Side-chain swaps in a minibinder for methylated-DNA--[protein]-cysteine S-methyltransferase

The target is methylated-DNA--[protein]-cysteine S-methyltransferase.

Target sequence: MTKIYRYIDLPIALIYSNDLNILLVSDGDFLTGLYFVGQKHMPILDSSYHEQQNCSIFDQTYQELTEYINGTRKEFTVPYRFTGTNFQEKVWSTISTIPYARVMSYKDIANLIFAPKSVRVVANTVARNTLSVIVPCHRVIGTDGRLTGYAGGLELKKKLLELEESYKDMIIL

Starting minibinder: EEINLVDIDEIDDFIVIRLLKEDDELIYVISKKTGKVYLIEFDNPEVPMEEADKEVEKVIEKAKKE

Here is the predicted structure of the unmutated complex.
């Protein structure tokens, strides 16, 4: 299966100290990866991956991410697809249901997938999210309210939550 | 008994397979060089993710010395 990728720089100076270097991955029709360069669990770009700058999926993703950072987009419409085990996709699908400016705990996720004793396994799976921001793992926190971890680091996680809180009542017609 | 594959990783010359057997997490670490299999079991579901990752790292480091 052909995999294409593109690096982008997302300007976020309003809410973070540096631009974000992001790796986008696609099968040509769906976004299949969105990673912060340097994060844990980066894909290994072997010979099955080809860099491609001209791709409508990547253009749409960049535009929608820009709108999200500017506070004018609360939901993403870029077509995306999970590529994982059935367990991983169940967890990630559940995370996808967390509304903008809302949070769930790792325990909430475990309960919703009917694995209430498997919170650590759920947390490990949350950390392996292949579509950061779009699948909102930044909205998953500890039951005590602690942020605990994030692929882009805790400072970025905090800034994304603050961004969403500041725009939660904004109505875009 | 239902066995769920959680994920499969490759770390150096090792394959790490995480399974959920009912409510019990099982981690198999398999040396690609020797074929030896190391099993890690967690009977405390509240062990932090960072500590679980450290156990996998310890097993890999020990296996490299063998």
């Amino acid at each position: 299966m052909t995999k294409i990728y593109r690096y982008i720089d997302l300007p976020i100076a309003l809410i973070y100290s540096n631009d974000l270097n992001i790796l986008l991955v696609s099968d040509g029709d769906f976004l299949t990866g969105l990673y912060f360069v340097g994060q844990k669990h980066m894909p290994i770009l072997d010979s099955s991956y080809h860099e491609q700058q001209n791709c409508s999926i990547f253009d749409q993703t960049y535009q929608e991410l820009t709108e999200y950072i500017n506070g004018t987009r609360k939901e993403f419409t870029v077509p995306y697809r999970f590529t994982g085990t059935n367990f991983q996709e169940k967890v990630w699908s559940t995370i996808s249901t967390i509304p903008y400016a809302r949070v769930m705990s790792y325990k909430d996720i475990a309960n919703l997938i009917f694995a209430p004793k498997s919170v650590r396994v759920v947390a490990n799976t949350v950390a392996r999210n292949t579509l950061s921001v779009i699948v909102p793992c930044h909205r998953v926190i500890g039951t005590d309210g602690r942020l605990t971890g994030y692929a882009g680091g805790l400072e970025l996680k905090k800034k994304l939550l603050e961004l969403e809180e500041s725009y939660k009542d904004m109505i875009i017609l | 008994e239902e066995i769920n594959l959680v994920d499969i990783d490759e770390i150096d010359d090792f394959i790490v397979i995480r399974l959920l057997k009912e409510d019990d997490e099982l981690i198999y670490v398999i040396s690609k060089k020797t074929g030896k299999v190391y099993l890690i079991e967690f009977d405390n579901p509240e062990v932090p993710m960072e500590e679980a990752d450290k156990e996998v790292e310890k097993v890999i480091e020990k296996a490299k010395k063998e």

Nothing here is measured in a lab: every structure is computed, and every outcome is a prediction drawn from the modelled interface.

If you swap D to N at position 7 of the binder, predicted binding goes up. In the first strand, D7 hydrogen-bonds to target N124 and forms a salt bridge with target R128. Asparagine keeps the hydrogen bond and gives up the bridge, which suggests that a neutral amide suits this spot better than a charge. N7 is carried forward.

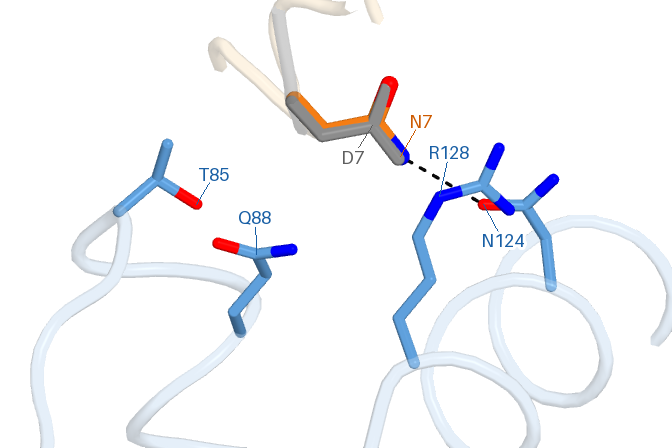
D to N at position 7, with the old side chain gray, the new one orange, and target T85, Q88, N124 and R128 blue. Each close-up shows one of several predicted models, with close polar atoms joined by dashes; the text counts only contacts that most of the models share.

If L to K at position 26 is applied, binding is expected to rise. Neither side chain at this third-strand position stays in contact with the target, so the contacts do not explain the gain. K26 joins the running best.

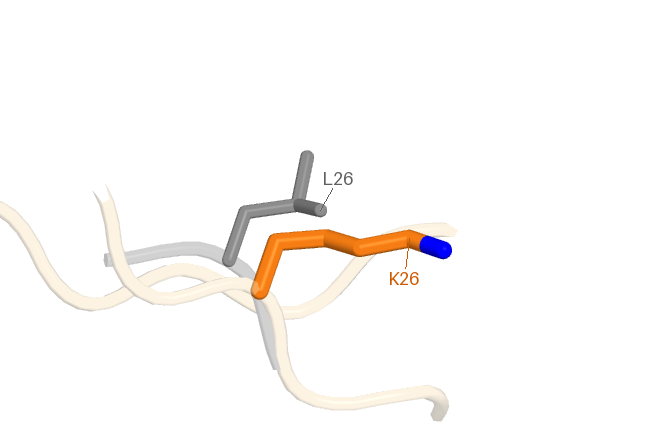
L to K at position 26, with no target residue near enough to draw.

Versus the running best, D to E at position 9 is predicted to bind far worse. D9, in the first strand, forms a salt bridge with target R128. Glutamate keeps the charge and adds only one methylene, yet the mutant cannot be placed reliably on the target, leaving no new contacts to explain the loss. The swap is dropped.

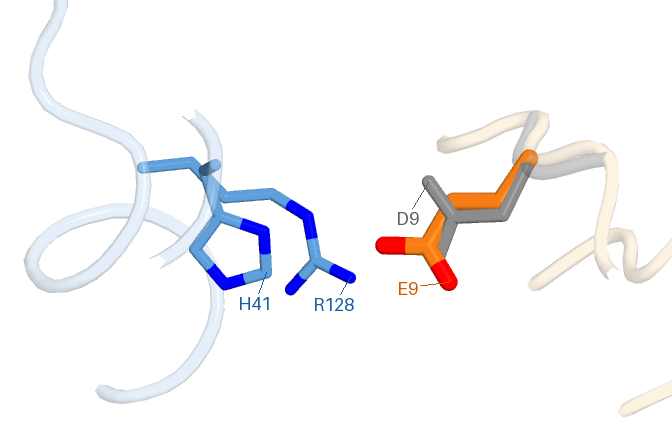
D to E at position 9, overlaid on the earlier pose beside target H41 and R128.

The mutant with L to F at position 5 and M to D at position 49 has an estimated affinity far below that of the running best. First-strand L5 rests against target T85 and makes a backbone hydrogen bond to it, while M49, in the binder's helix, lies against target A123, N124 and A127. No dependable pose emerges. The added ring, the added charge or both could be responsible, and neither is kept.

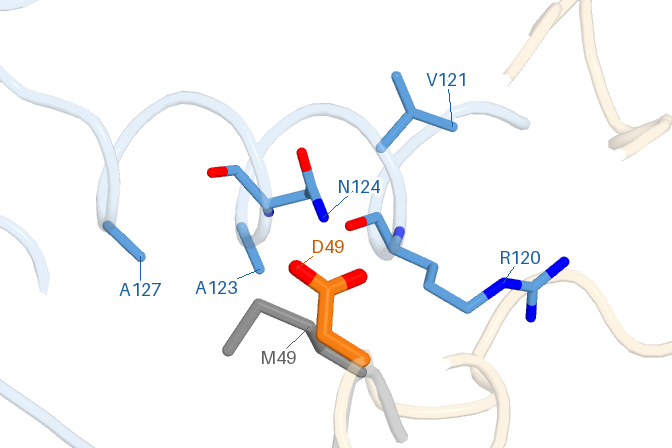
M to D at position 49, overlaid on the earlier pose near target A123, N124 and A127.

If you swap N to D at position 44, predicted binding falls steeply. This loop asparagine only grazes target R120. An acid near an arginine might seem attractive, but the mutant has no clear placement, and so faint a contact does not account for that. N44 stays.

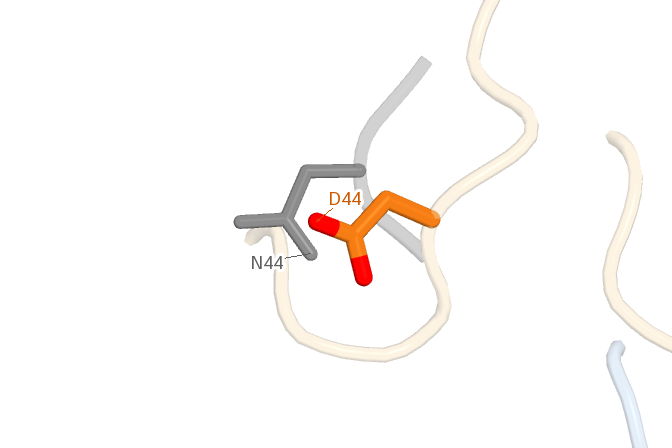
N to D at position 44, overlaid on the earlier pose, with no target residue near enough to draw.

If L to T at position 20 is applied, binding is expected to drop sharply. From the second strand, L20 sits against target F87, S118 and V121, a largely nonpolar patch. With threonine, the pose becomes uncertain, probably because a shorter, more polar side chain covers that patch poorly. L20 is retained.

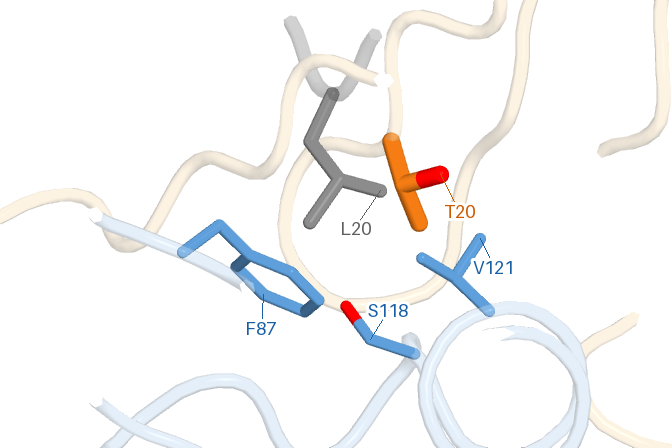
L to T at position 20, overlaid on the earlier pose with target F87, S118 and V121.

Versus the running best, F to E at position 42 binds far worse in the prediction. The loop residue F42 leans on target R120. Glutamate keeps that contact and adds a salt bridge, but the binder shifts. Its V47 trades a backbone hydrogen bond to target R120 for packing, its M49 leaves target N124 and meets target G149, and its D53 pairs with target R128. The new salt bridges apparently cannot make up for the lost ring and altered seating, and the swap is dropped.

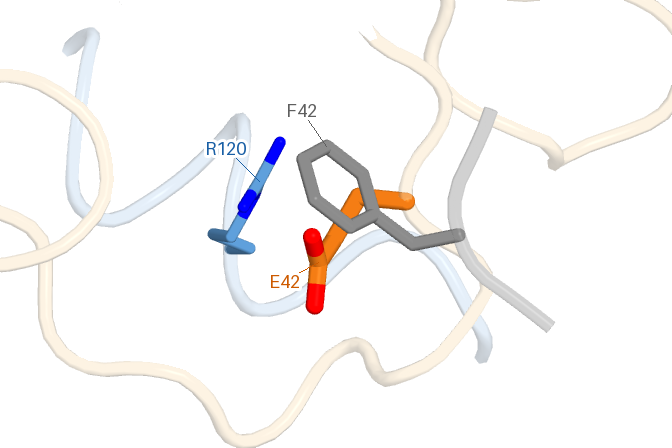
F to E at position 42 beside target R120.

The mutant with N to H at position 7 has a much lower estimated affinity than the running best. In that design, N7 hydrogen-bonds to target N124 and also touches target R128. Histidine yields no trustworthy pose. It can form hydrogen bonds too, but its ring may not fit where the amide does. N7 stays.

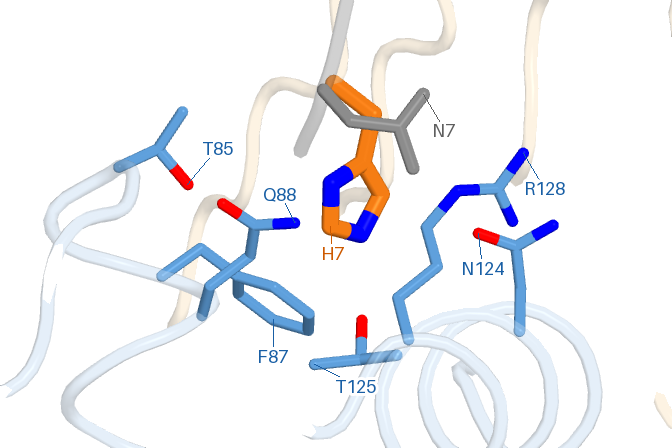
N to H at position 7, overlaid on the earlier pose among target T85, Q88, N124 and R128.

If you swap N to S at position 7, predicted binding goes down. Serine loses the hydrogen bond to target N124 and merely brushes target T85, Q88 and N124. It is probably too short to do the amide's job, so N7 is kept.

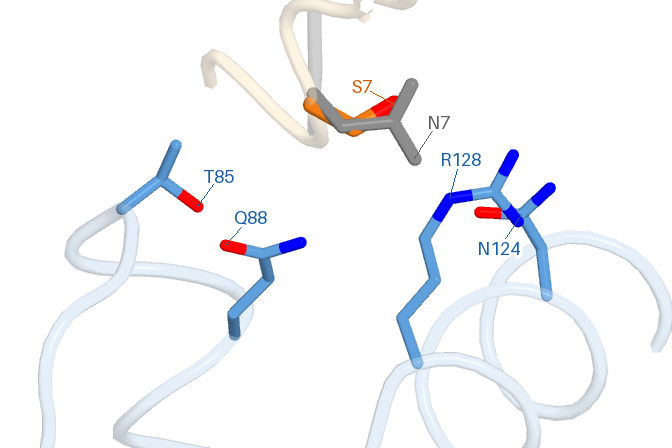
N to S at position 7 with target T85, Q88, N124 and R128.

If F to W at position 42 and M to F at position 49 are applied together, modelled binding falls a long way. F42 lies against target R120, and M49 against target A123, N124 and A127. Both replacements are bulkier, and the mutant finds no convincing placement. Crowding against this target helix is plausible, though it cannot be assigned to either swap. Both are discarded.

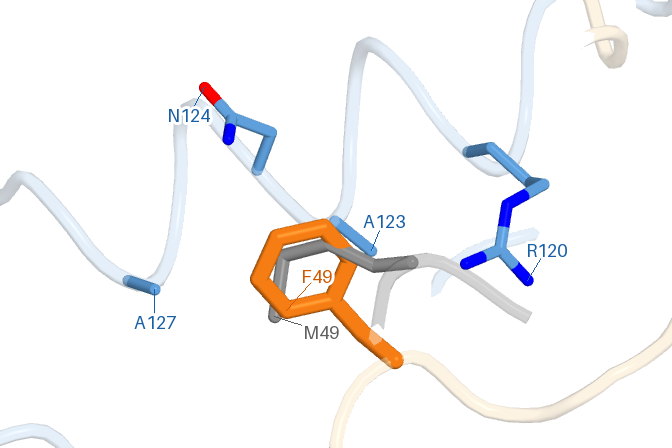
M to F at position 49 with target R120, A123, N124 and A127.

Versus the running best, E to D at position 25 with M to N at position 49 is predicted to bind much worse. Third-strand E25 forms a salt bridge with target R120 and touches target V121. The mutant's pose is unresolved. Aspartate may fall short of the arginine, or asparagine may suit methionine's place near target A123 poorly. The effects cannot be separated, and neither swap is kept.

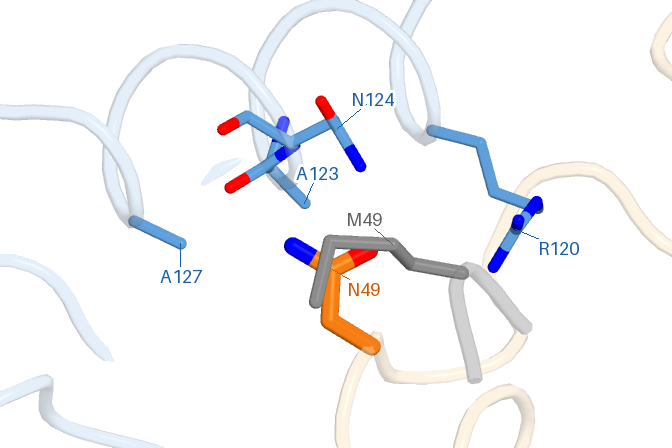
M to N at position 49 with target R120, A123, N124 and A127.

For E to Q at position 25, the estimated affinity is far lower than that of the running best. Glutamine has nearly the same shape but cannot form the salt bridge with target R120, and no reliable complex results. This points to a need for the charge itself. E25 remains.

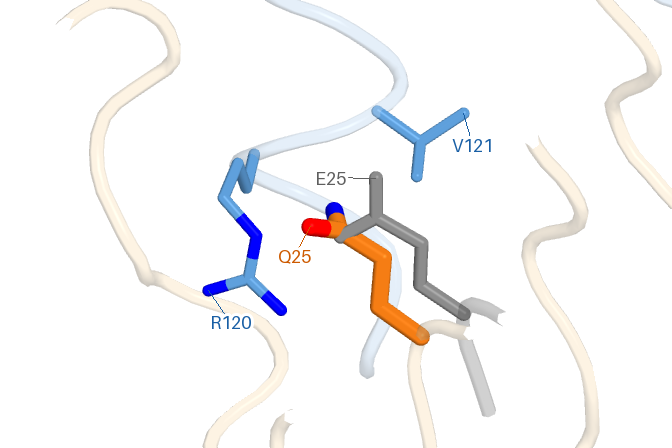
E to Q at position 25, overlaid on the earlier pose with target R120 and V121.

If you swap F to L at position 42, computed binding drops heavily. Leucine is still hydrophobic, yet the binder's placement becomes doubtful. A flat ring can lie along an arginine such as target R120, which may be what both leucine and glutamate lack. F42 stays.

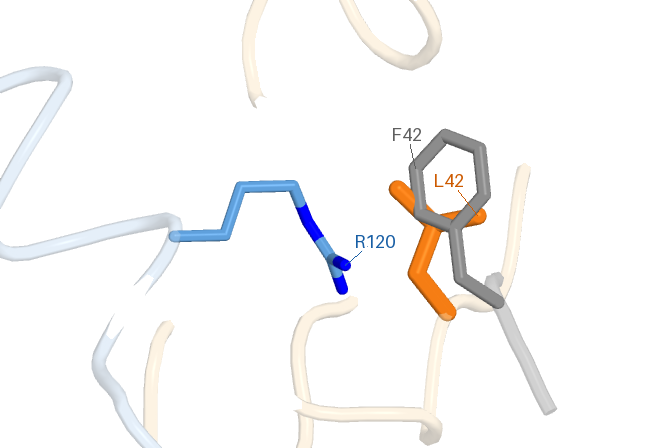
F to L at position 42, overlaid on the earlier pose beside target R120.

If E to Y at position 25 is applied, binding is expected to weaken greatly. A large neutral ring replaces the acid that pairs with target R120 beside target V121, and no firm pose is found. As with glutamine, the missing charge is a likely cause, perhaps compounded by bulk. The running best is unchanged.

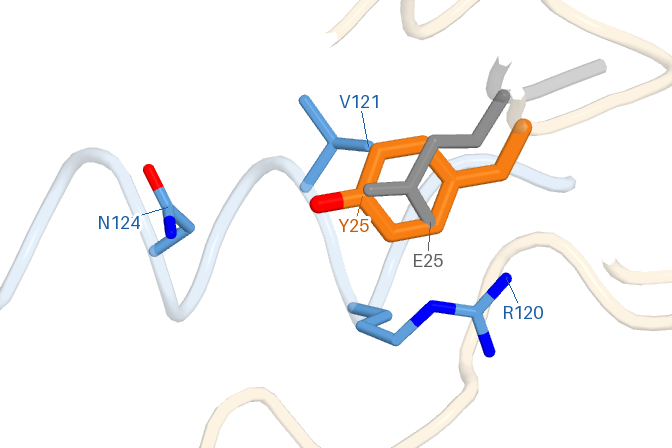
E to Y at position 25, overlaid on the earlier pose with target R120, V121 and N124.

Versus the running best, D to E at position 9 with E to G at position 22 is predicted to bind better. E9 keeps the salt bridge to target R128 and also lies against that residue. Position 22, in a binder loop, has no lasting target contact before or after. Since E9 alone fares far worse in the same background, G22 makes the difference, perhaps by easing the loop's turn or removing a negative charge. Whether G22 would help without E9 is untested. Both are carried forward.

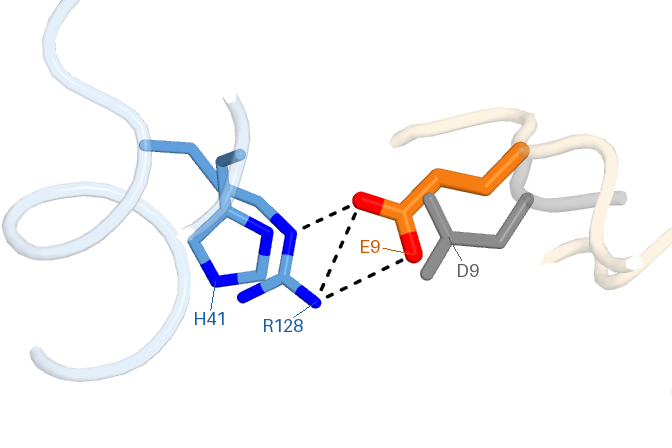
D to E at position 9 with target H41 and R128.

The mutant with V to H at position 47 has a lower estimated affinity than the running best. The loop residue V47 makes a backbone hydrogen bond to target R120, whereas histidine only rests against it. Binder N44 gains a backbone hydrogen bond to that arginine and binder D53 a salt bridge to target R128, but these seem not to repay the loss. V47 is retained.

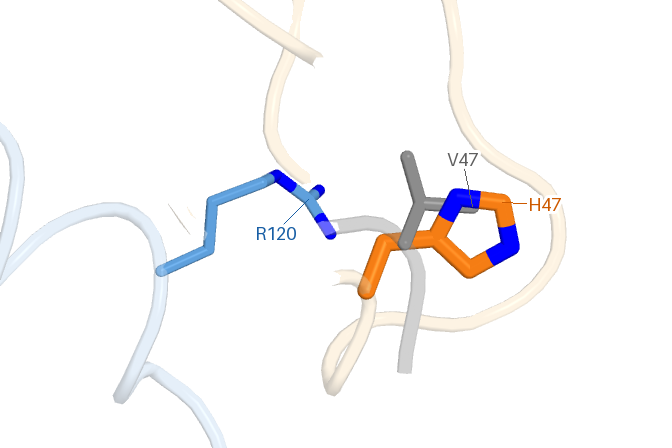
V to H at position 47 beside target R120.

If you swap V to I at position 6 and M to D at position 49, predicted binding goes down. In the first strand, I6 preserves valine's backbone hydrogen bond to target T85 and its contacts with target F87 and V121. D49 loses target A127 but adds a hydrogen bond to target N124 and a salt bridge to target R128, while binder N44 gains a backbone hydrogen bond to target R120. The cost may lie in isoleucine's extra bulk or in stripping water from aspartate. Neither swap is tested alone, and both are dropped.

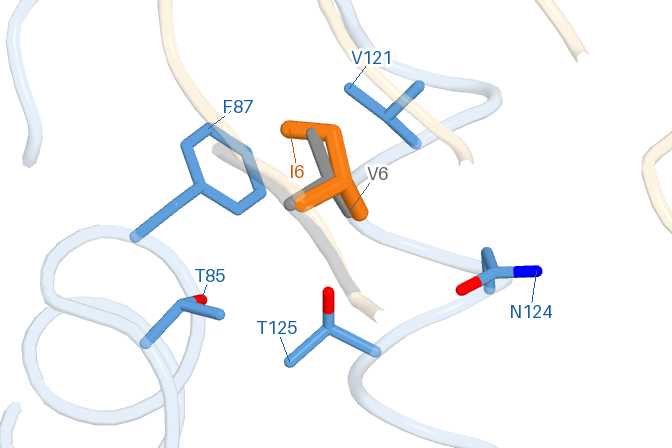
V to I at position 6 near target T85, F87 and V121.

If N to D at position 7 is applied, modelled binding declines. Aspartate forms a salt bridge with target R128 and a hydrogen bond to target Q88, but loses the bond to target N124. This agrees with the first mutant in suggesting a preference for the neutral amide, and N7 stays.

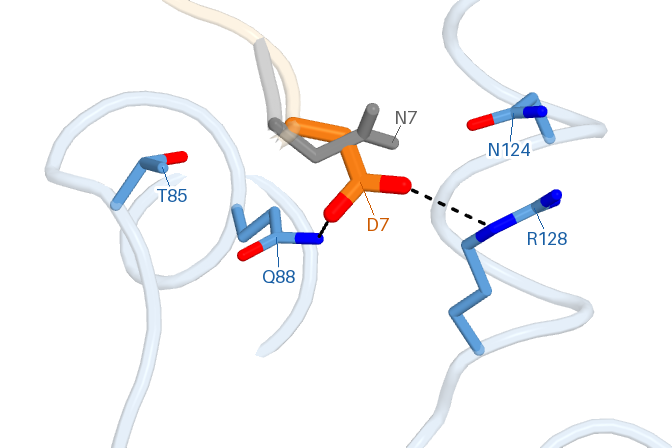
N to D at position 7 with target T85, Q88, N124 and R128.

Versus the running best, M to A at position 49 is predicted to bind better. Alanine still touches target A123 and N124, though no longer A127, and binder D53 gains a salt bridge to target R128. A small, helix-friendly side chain may let the binder's helix settle more comfortably. The bridge also appears in two losing mutants, so it is no guarantee of a gain. A49 is kept.

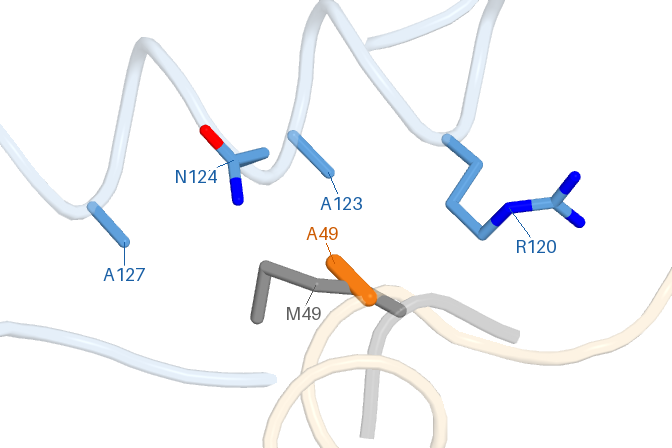
M to A at position 49 with target R120, A123, N124 and A127.

The best design overall carries N7, E9, G22, K26 and A49. It is predicted to bind far better than the start, and its interface is modelled with confidence.

Final sequence: EEINLVNIEEIDDFIVIRLLKGDDEKIYVISKKTGKVYLIEFDNPEVPAEEADKEVEKVIEKAKKE

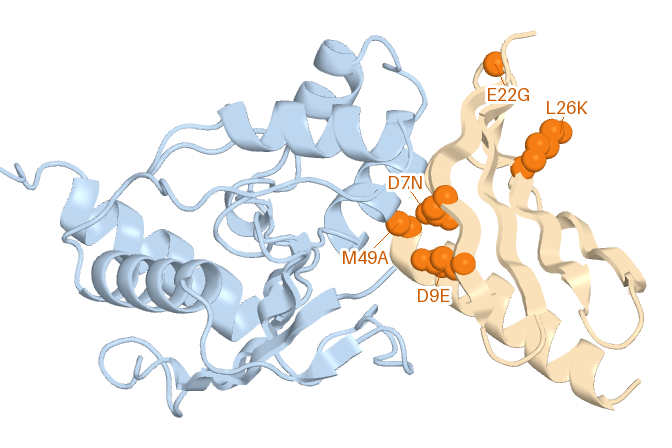
The whole final complex, with the target pale blue, the binder pale orange, and side chains that differ from the start as orange spheres.

The predictions favor a binder that holds target T85 through backbone hydrogen bonds from L5 and V6, and covers target F87 and V121 with the nonpolar V6 and L20. Around target R120, they favor a glutamate at binder position 25, a phenyl ring at 42 and the backbone hydrogen bond from V47. Target N124 is best served by asparagine at binder position 7, with a small alanine at 49 against it and target A123. Target R128 pairs with binder E9 and D53, although E9 is favored only alongside G22. Binder K26 also helps without a steady target contact.

The predictions argue against threonine at binder position 20, a neutral residue at 25, loss of the ring at 42, aspartate at 44, histidine at 47, and aspartate, histidine or serine at 7. They also caution against collecting salt bridges for their own sake, since several mutants gain one and are still predicted to bind worse.